The target is a MalT-like TPR region domain-containing protein from Desulfovibrionaceae.

Target sequence: MCAASQIGALNRQGMRACAMGDLANASFLLHQALRQAQGMGLEGFIPKLRNNLGLILALSGRTEDARLAFETALAEAEARWGGETRLHASIRDNIIAVSAAPGPQ

Starting minibinder sequence: MDEETKEALKKLRLVYEFAKENVKKFPEYKEEFDKNKKKKKKISKNVKAIRSIRKQLVKILASIFSDDD

Predicted structure:
């Protein structure tokens, strides 16, 4: 079993928690996945994990934090794979969505 | 319209915008999205119905980003 498998499992568990509405646990698991990816130099996971954290932040009502997370993820994805990937397009659309929607207030 | 309904509608709009853009890239979720779009089009002041639609759209988003390596 490798570190890549553990990072994937943390992401899946975090997104399942998000789907169930447990945003605090979702955030915790995504931060763990991100910390582990960074600590092990598995940089290919980082833009997706940061995008997912941005989504969780937006759904928690933390729109400015979400925008920063999405913008960071976009730059990371672009630097690594360029702007013509499905992930890059998804992150761009998430930035648009978080900017167009009214804040939670 | 009361404040609880206004808040529920704002949250639904947010999730709907995320789902709308991401489902375009993941056609396997289109059928479920379209069912929820029809429910959203039949807008109601019923907070439970609004929240139910939001939950289904959140499930779609979480599924899109949870299963691929």
């Amino acid at each position: 079993m490798c570190a890549a498998s553990q990072i994937g499992a943390l992401n899946r568990q975090g997104m399942r928690a998000c789907a169930m509405g447990d945003l605090a646990n979702a955030s915790f698991l995504l931060h763990q996945a991100l910390r582990q990816a960074q600590g092990m130099g598995l940089e290919g996971f980082i833009p997706k994990l940061r995008n997912n954290l941005g989504l969780i932040l937006a759904l928690s009502g933390r729109t400015e934090d979400a925008r920063l997370a999405f913008e960071t993820a976009l730059a990371e994805a672009e630097a690594r794979w360029g702007g013509e990937t499905r992930l890059h397009a998804s992150i761009r659309d998430n930035i648009i969505a978080v900017s167009a929607a009214p804040g939670p207030q | 319209m009361d404040e609880e309904t206004k808040e529920a509608l704002k949250k639904l709009r947010l999730v709907y915008e995320f789902a709308k853009e991401n489902v375009k890239k993941f056609p396997e979720y289109k059928e479920e999205f379209d069912k929820n779009k029809k429910k959203k089009k039949k807008i109601s002041k019923n907070v439970k119905a609004i929240r139910s639609i939001r939950k289904q759209l959140v499930k779609i988003l979480a599924s899109i980003f949870s299963d691929d390596d």

All structures and outcomes described here are computed predictions, and none has been checked by experiment.

The first step is K10E+K25R. In the binder's first helix, Lys10 rests on target Pro102, while Lys25 lies against target Arg86, Ala89 and Ser90 and forms a salt bridge with Asp93. The variant scores above the starting design and becomes the parent. Glu10 only grazes Pro102. Arg25 keeps the salt bridge and adds a backbone hydrogen bond to Arg86, although binder Asn22 loses its bond to Ser90. The new bond may help, but the two substitutions cannot be credited separately.

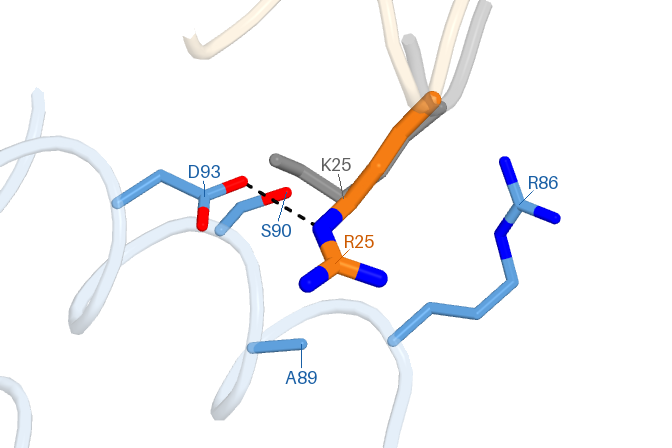
K25R beside target Arg86, Ala89, Ser90 and Asp93, with the old side chain gray, the new one orange and target residues blue. Each close-up shows one of several predicted models, with close polar atoms joined by dashes; only those that persist from model to model count as bonds in the text.

F18Y+D67Y follows. Binder Phe18, in helix 1, sits among target Leu55, Ala58, Phe70, Asn94, Ala97 and Val98, and Asp67, in the tail, brushes target Lys48. Predicted binding is weaker, so the parent stays. Tyr18 has the same neighbors, Tyr67 makes a backbone hydrogen bond to Lys48, and binder Glu17 loses its packing on Ala97. A hydroxyl may be costly in this largely nonpolar pocket.

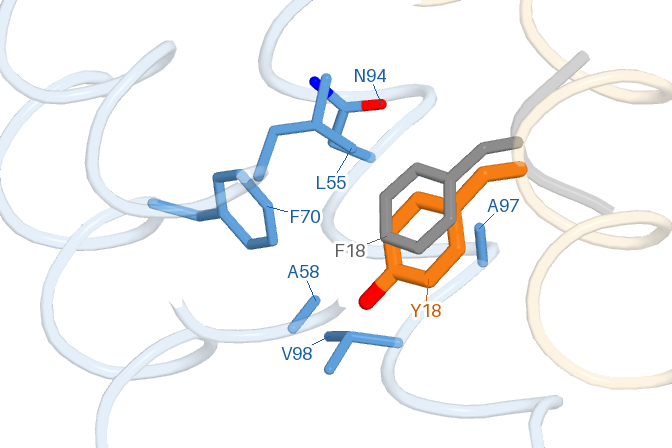
F18Y among target Leu55, Ala58, Phe70, Asn94, Ala97 and Val98.

R25F+F65Y replaces the arginine paired with target Asp93 and a helix 3 phenylalanine that touches target Leu55 and hydrogen-bonds through its backbone to Asn11 and Asn52. The pair is computed to be strongly unfavorable and is dropped. No reliable binding pose emerges. Phe25 cannot form a salt bridge, a plausible cause, though the added hydroxyl at position 65 could also contribute.

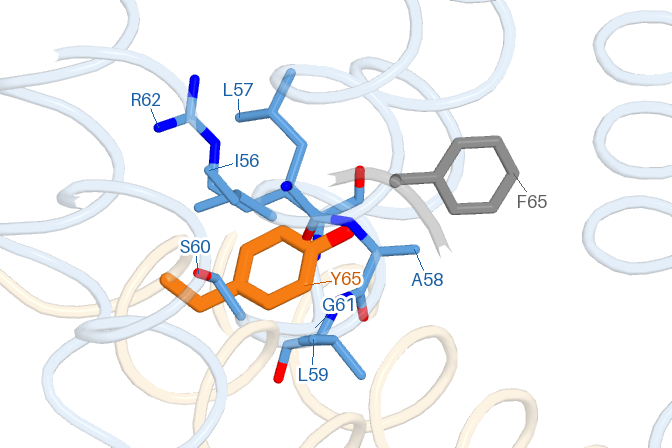
F65Y, laid onto the parent's pose, with target residues Ile56 through Arg62.

In E21D+R25Y, both substitutions face target Asp93: binder Glu21 packs against it and Ile96, despite the like charge, and Arg25 supplies the opposite charge. This variant scores far below the parent, and the model cannot place it with confidence. Removing the positive charge while keeping an acid nearby probably leaves repulsion from Asp93 uncompensated.

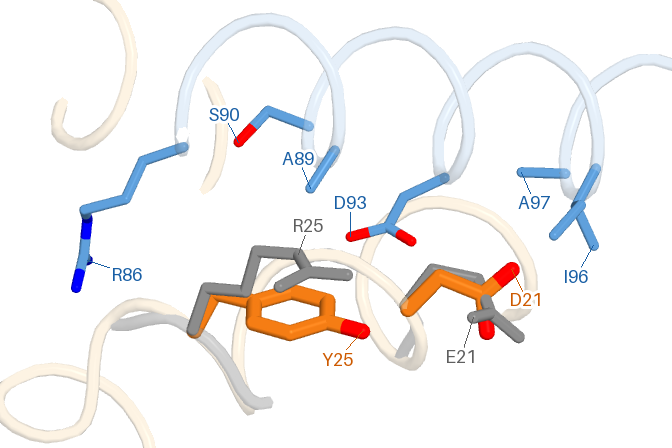
E21D+R25Y, laid onto the parent's pose, near target Arg86, Ala89, Asp93 and Ile96.

The next step is R13K+R54H. Binder Arg13, in helix 1, hydrogen-bonds to the backbone of target Ala100 and lies on Pro102; Arg54, in helix 3, just reaches target Leu59. Predicted binding weakens, and the parent is retained. Lys13 merely skims Ala101 and His54 has no stable partner, while binder Glu17 and Lys59 gain packing on Ala101 and Ala19, respectively. The loss of either arginine could be responsible.

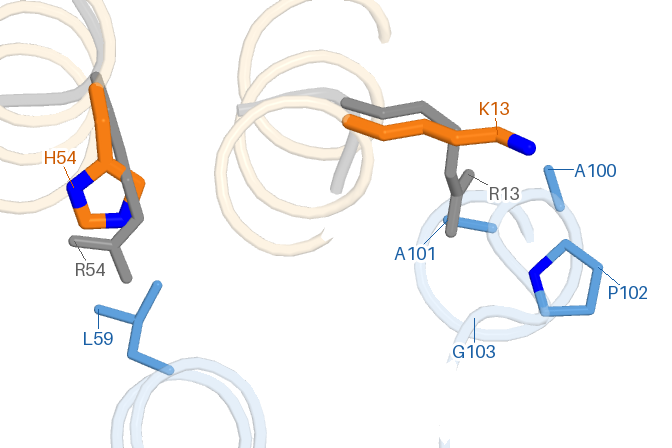
R13K+R54H with target Leu59 and the loop from Ala100 to Gly103.

N22A+R54F alters a helix 1 asparagine hydrogen-bonded to target Asn94 and the same arginine at the edge of target Leu59. The result scores below the parent and is set aside. Phe54 packs on Leu59, but Ala22 makes no lasting contact and binder Arg13 comes away from Pro102. The missing hydrogen bond may leave Asn94 unsatisfied, although this is also a second decline involving Arg54.

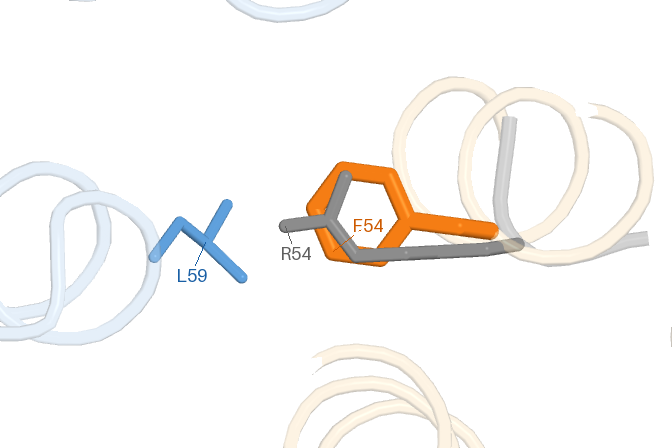
R54F next to target Leu59.

R13N+D69N revisits binder Arg13, at target Ala100 and Pro102, along with the terminal Asp69, which lightly touches target Lys48. Predicted binding is essentially unchanged, and neither substitution is kept. Asn13 still rests on Pro102 without the bond to Ala100, and Asn69 still brushes Lys48. That bond therefore seems dispensable, which shifts suspicion for the R13K+R54H result toward position 54.

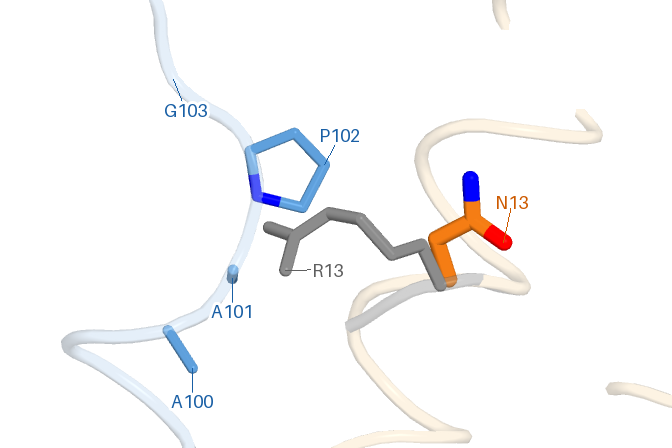
R13N beside target Ala100, Ala101, Pro102 and Gly103.

With E10D+F65L, the binder residues replaced are Glu10, in faint contact with target Pro102, and Phe65, which meets target Asn11, Asn52 and Leu55. Predicted binding is much weaker, so the parent stands. The binder shifts on the target, and neither new residue holds a contact. Binder Arg25 also loses its bond to Arg86, and Val58 leaves Leu59. Phe65 had far more contact to lose, making its replacement the likelier cause.

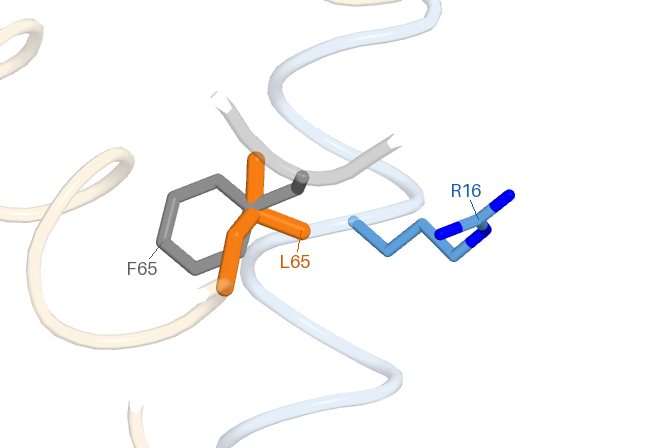
F65L, with the parent laid onto the variant's pose, near target Arg16.

The step E21L+S66A acts on helices 1 and 3. Binder Glu21 lies against target Asp93 and Ile96, acid beside acid, and Ser66 only grazes target Asn11, Arg12 and Met15. The combination is computed to be favorable and becomes the new parent. Leu21 covers Asp93, Ile96 and Ala97, while Ala66 packs on Arg12 and Met15 and makes a backbone hydrogen bond to Asn11. Binder Arg25 gains a bond to the Ala89 backbone, and Lys59 packs on Ala19. Leucine probably relieves repulsion while burying nonpolar surface, and alanine may seat the helix end more snugly; their shares are unresolved.

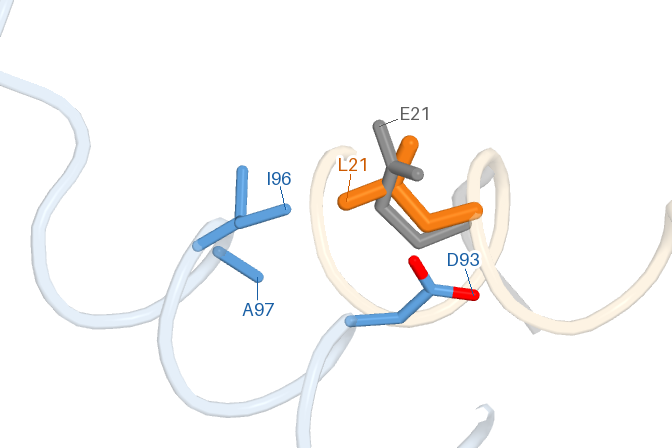
E21L against target Asp93, Ile96 and Ala97.

M1P+K37E changes the binder's first residue and a lysine in helix 2, neither of which regularly touches the target. The variant scores level with the parent, which is kept. Pro1 and Glu37 also stay clear of the interface, probably explaining why even a charge reversal is tolerated.

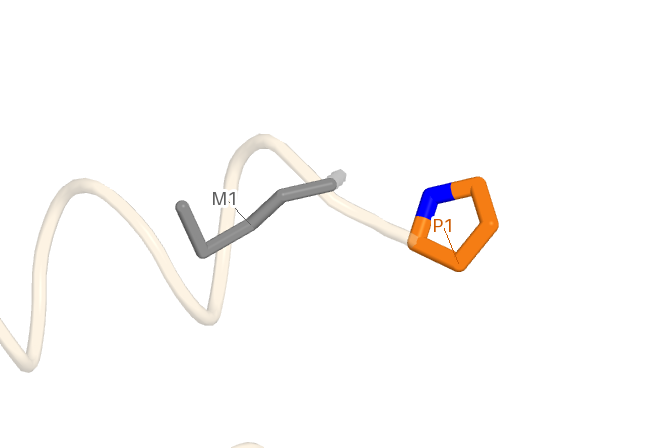
M1P, with the parent laid onto the variant's pose and no target residue close enough to draw.

Next, Y29L+D69N substitutes binder Tyr29, in helix 2, and Asp69, both without steady target contacts in this parent. There is no clear change in predicted binding, and the pair is not adopted. Leu29 remains off the target and Asn69 brushes Lys48. Binder Arg25 trades its bond to the Ala89 backbone for one to Ser90, apparently an even exchange.

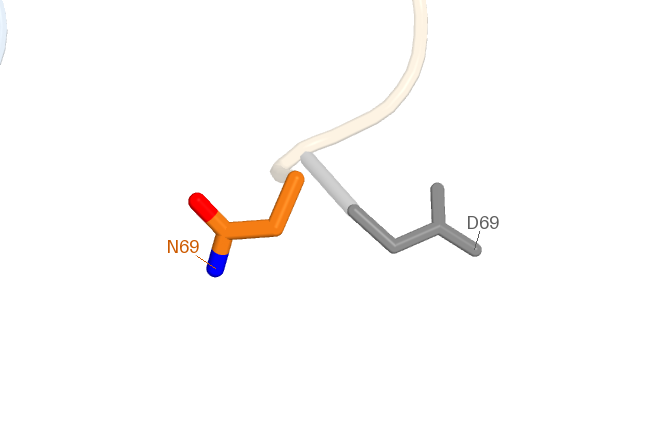
D69N, with no target residue close enough to draw.

E17A+F65L involves binder Glu17, which packs on target Ala97 from helix 1, and Phe65, which now touches target Ser90 as well as Asn11, Asn52 and Leu55. The variant falls far below the parent in score and is discarded. Ala17 still meets Ala97, and Leu65 keeps both backbone bonds while packing on Met15, Asn52 and Leu55. However, the Ser90 contact goes, as do the bonds from binder Arg25 to Ala89 and Ala66 to Asn11. These changes do not readily explain so large a drop, but two such drops now implicate Leu65.

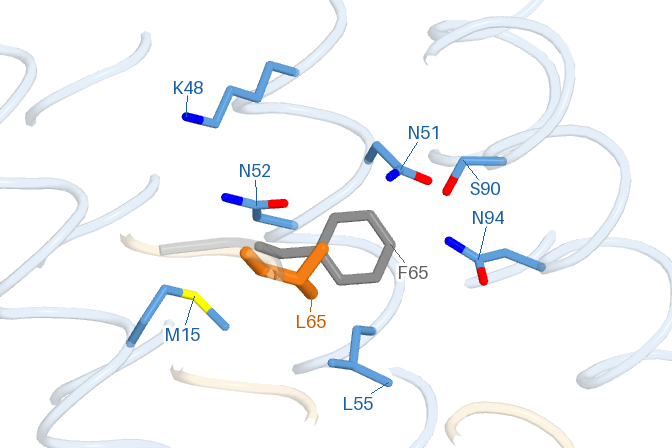
F65L among target Met15, Asn52, Leu55 and Ser90.

In K37E+L57F, binder Lys37 of helix 2 and Leu57 of helix 3 both start without a stable target partner. The pair is computed to be neutral and is not carried forward. Neither new side chain engages the target, so the added ring presumably offers it nothing. Binder Arg25 loses its bond to Ala89 at no evident cost.

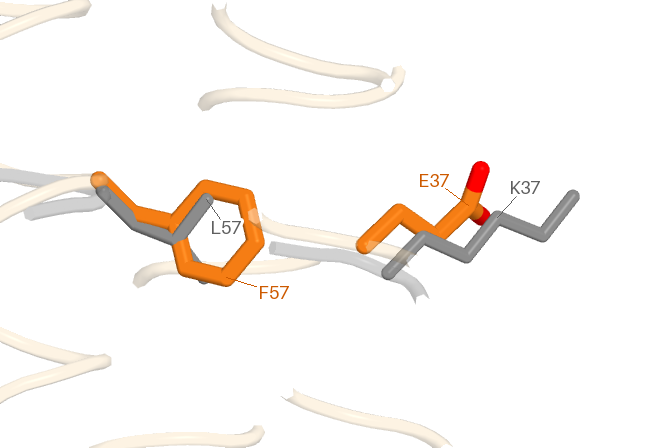
K37E+L57F, with no target residue near enough to appear.

R13E+R25K exchanges two binder arginines: Arg13 rests on target Pro102, and Arg25 bonds to target Arg86, Ala89 and Asp93. Predicted binding is about the same, leaving the parent in place. Glu13 loses touch with the target. Lys25 retains the Asp93 salt bridge and the backbone bond to Arg86, and packs on Arg86, Ala89 and Ser90. A positive charge at position 25 thus appears to matter more than which residue provides it.

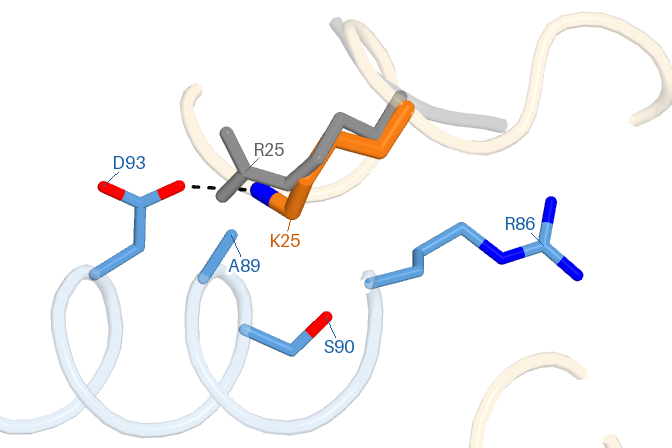
R25K beside target Arg86, Ala89, Ser90 and Asp93.

L21V+A66P changes binder Leu21, spanning target Asp93, Ile96 and Ala97, and Ala66, set against target Asn11, Arg12 and Met15. The model finds this strongly unfavorable, and both parent residues stay. Val21 reaches only Asp93 and Pro66 only Met15, while binder Phe65 loses Ser90 and Arg25 its bond to Ala89. Valine is probably too short, and proline, which lacks a backbone amide hydrogen, may distort the end of helix 3.

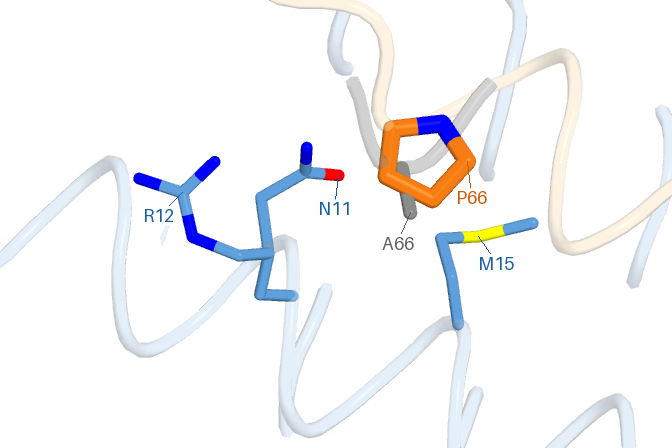
A66P near target Asn11, Arg12 and Met15.

For A62F+D69K, the starting point is binder Ala62, in helix 3 against target Met15 and Ala19, and Asp69, free of steady contact. The variant scores below the parent and is not kept. Phe62 touches Met15, Cys18, Leu55 and Leu59, and Lys69 stays free. Binder Val58 moves from Cys18 to Ala19, and Lys59 loses Ala19. Despite its wider reach, the ring seems to disturb the close fit of the helix.

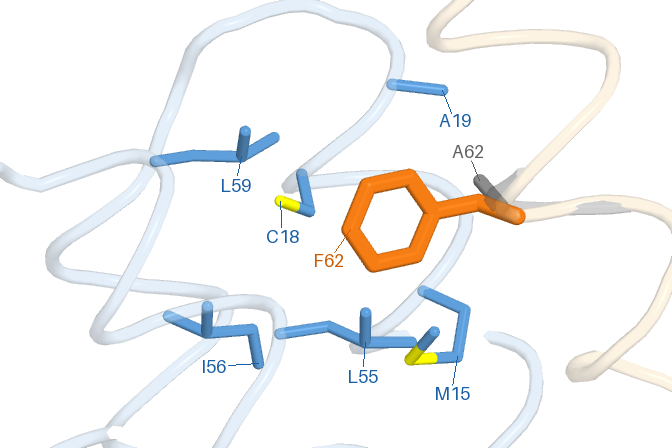
A62F among target Met15, Cys18, Ala19, Leu55 and Leu59.

F65N+D68Y replaces binder Phe65, at target Asn11, Asn52, Leu55 and Ser90, and Asp68, a tail residue salt-bridged to target Arg12. The two designs score about equally, and the parent remains. Asn65 keeps the backbone bond to Asn52 and the packing on Leu55, whereas Tyr68 only skims Lys48. Binder Ala62 takes over Cys18 from Val58. The contacts do not explain why asparagine is tolerated where both leucine variants fare poorly, but a ring at position 65 is evidently not always needed.

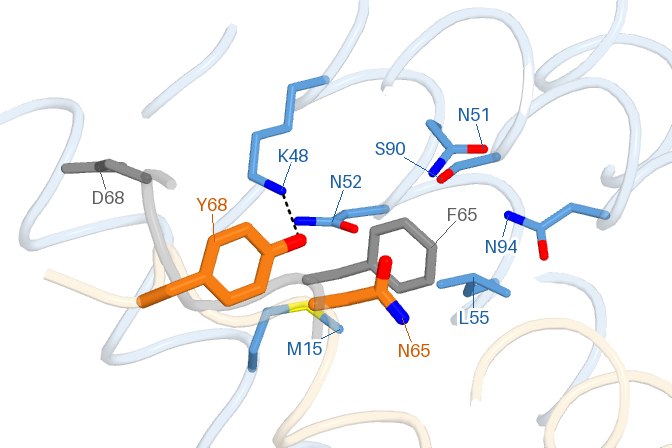
F65N+D68Y with target Met15, Lys48, Asn52, Leu55 and Ser90.

V15I+E17P falls within helix 1, where binder Val15 grazes target Leu59 and Glu17 lies on target Ala97. Predicted binding is far weaker, and the variant is dropped. It has no dependable pose. A proline in mid-helix probably disrupts the segment carrying Phe18 and Leu21, although an effect of Ile15 cannot be excluded.

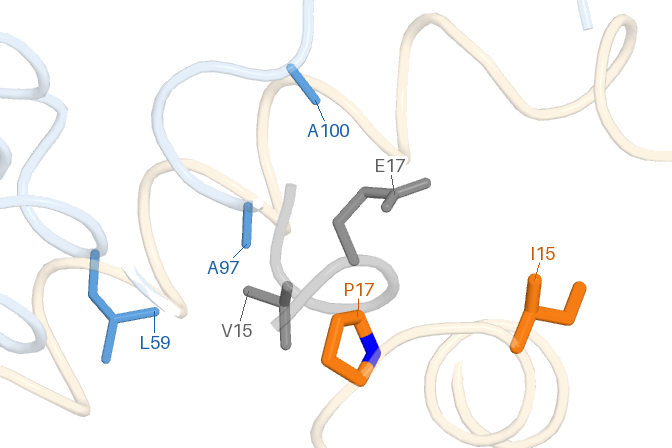
V15I+E17P, laid onto the parent's pose, near target Leu59, Ala97 and Ala100.

F18N+R54Q substitutes binder Phe18, in the pocket lined by target Leu55, Ala58, Phe70, Asn94, Ala97 and Val98, and Arg54, on the fringe of target Leu59. It scores far below the parent and is not adopted. The model settles on no trustworthy complex. A small polar amide would leave the pocket underfilled, which probably matters most, since other Arg54 variants suffer less.

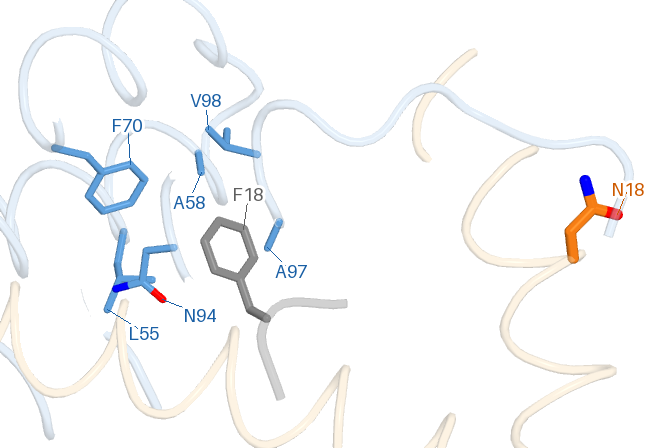
F18N, laid onto the parent's pose, among target Leu55, Ala58, Phe70, Asn94, Ala97 and Val98.

The best design overall carries K10E+E21L+K25R+S66A. It scores above the starting design and has a confidently predicted interface.

Final minibinder sequence: MDEETKEALEKLRLVYEFAKLNVKRFPEYKEEFDKNKKKKKKISKNVKAIRSIRKQLVKILASIFADDD

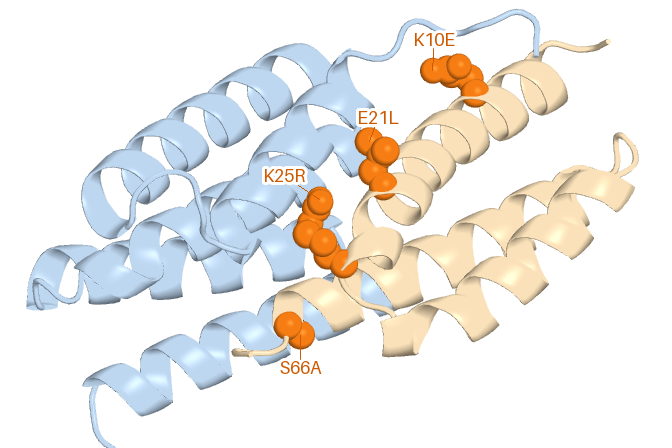
The final complex, with the target pale blue, the binder pale orange and side chains that differ from the start as orange spheres.

Because substitutions come in pairs, preferences at single positions are inferences. On binder helix 1, the predictions favor phenylalanine at 18 to fill the pocket around target Leu55, Phe70 and Val98, leucine at 21 over target Ile96 and Ala97, asparagine at 22 to bond with target Asn94, and arginine or lysine at 25 to pair with target Asp93. On helix 3, they favor Val58 against target Cys18 and Leu59, small alanines at 62 and 66 against target Met15, and phenylalanine at 65 near target Asn52 and Leu55, where asparagine is tolerated in one pairing. Arg54 seems worth keeping despite its slight contact.

Binder positions 1, 13, 29, 37, 57 and 69 accept at least some changes with little predicted effect. The predictions argue against polar groups at 18, acidic or shorter side chains at 21, aromatic residues at 25, bulk at 62, leucine at 65 and proline in either contacting helix.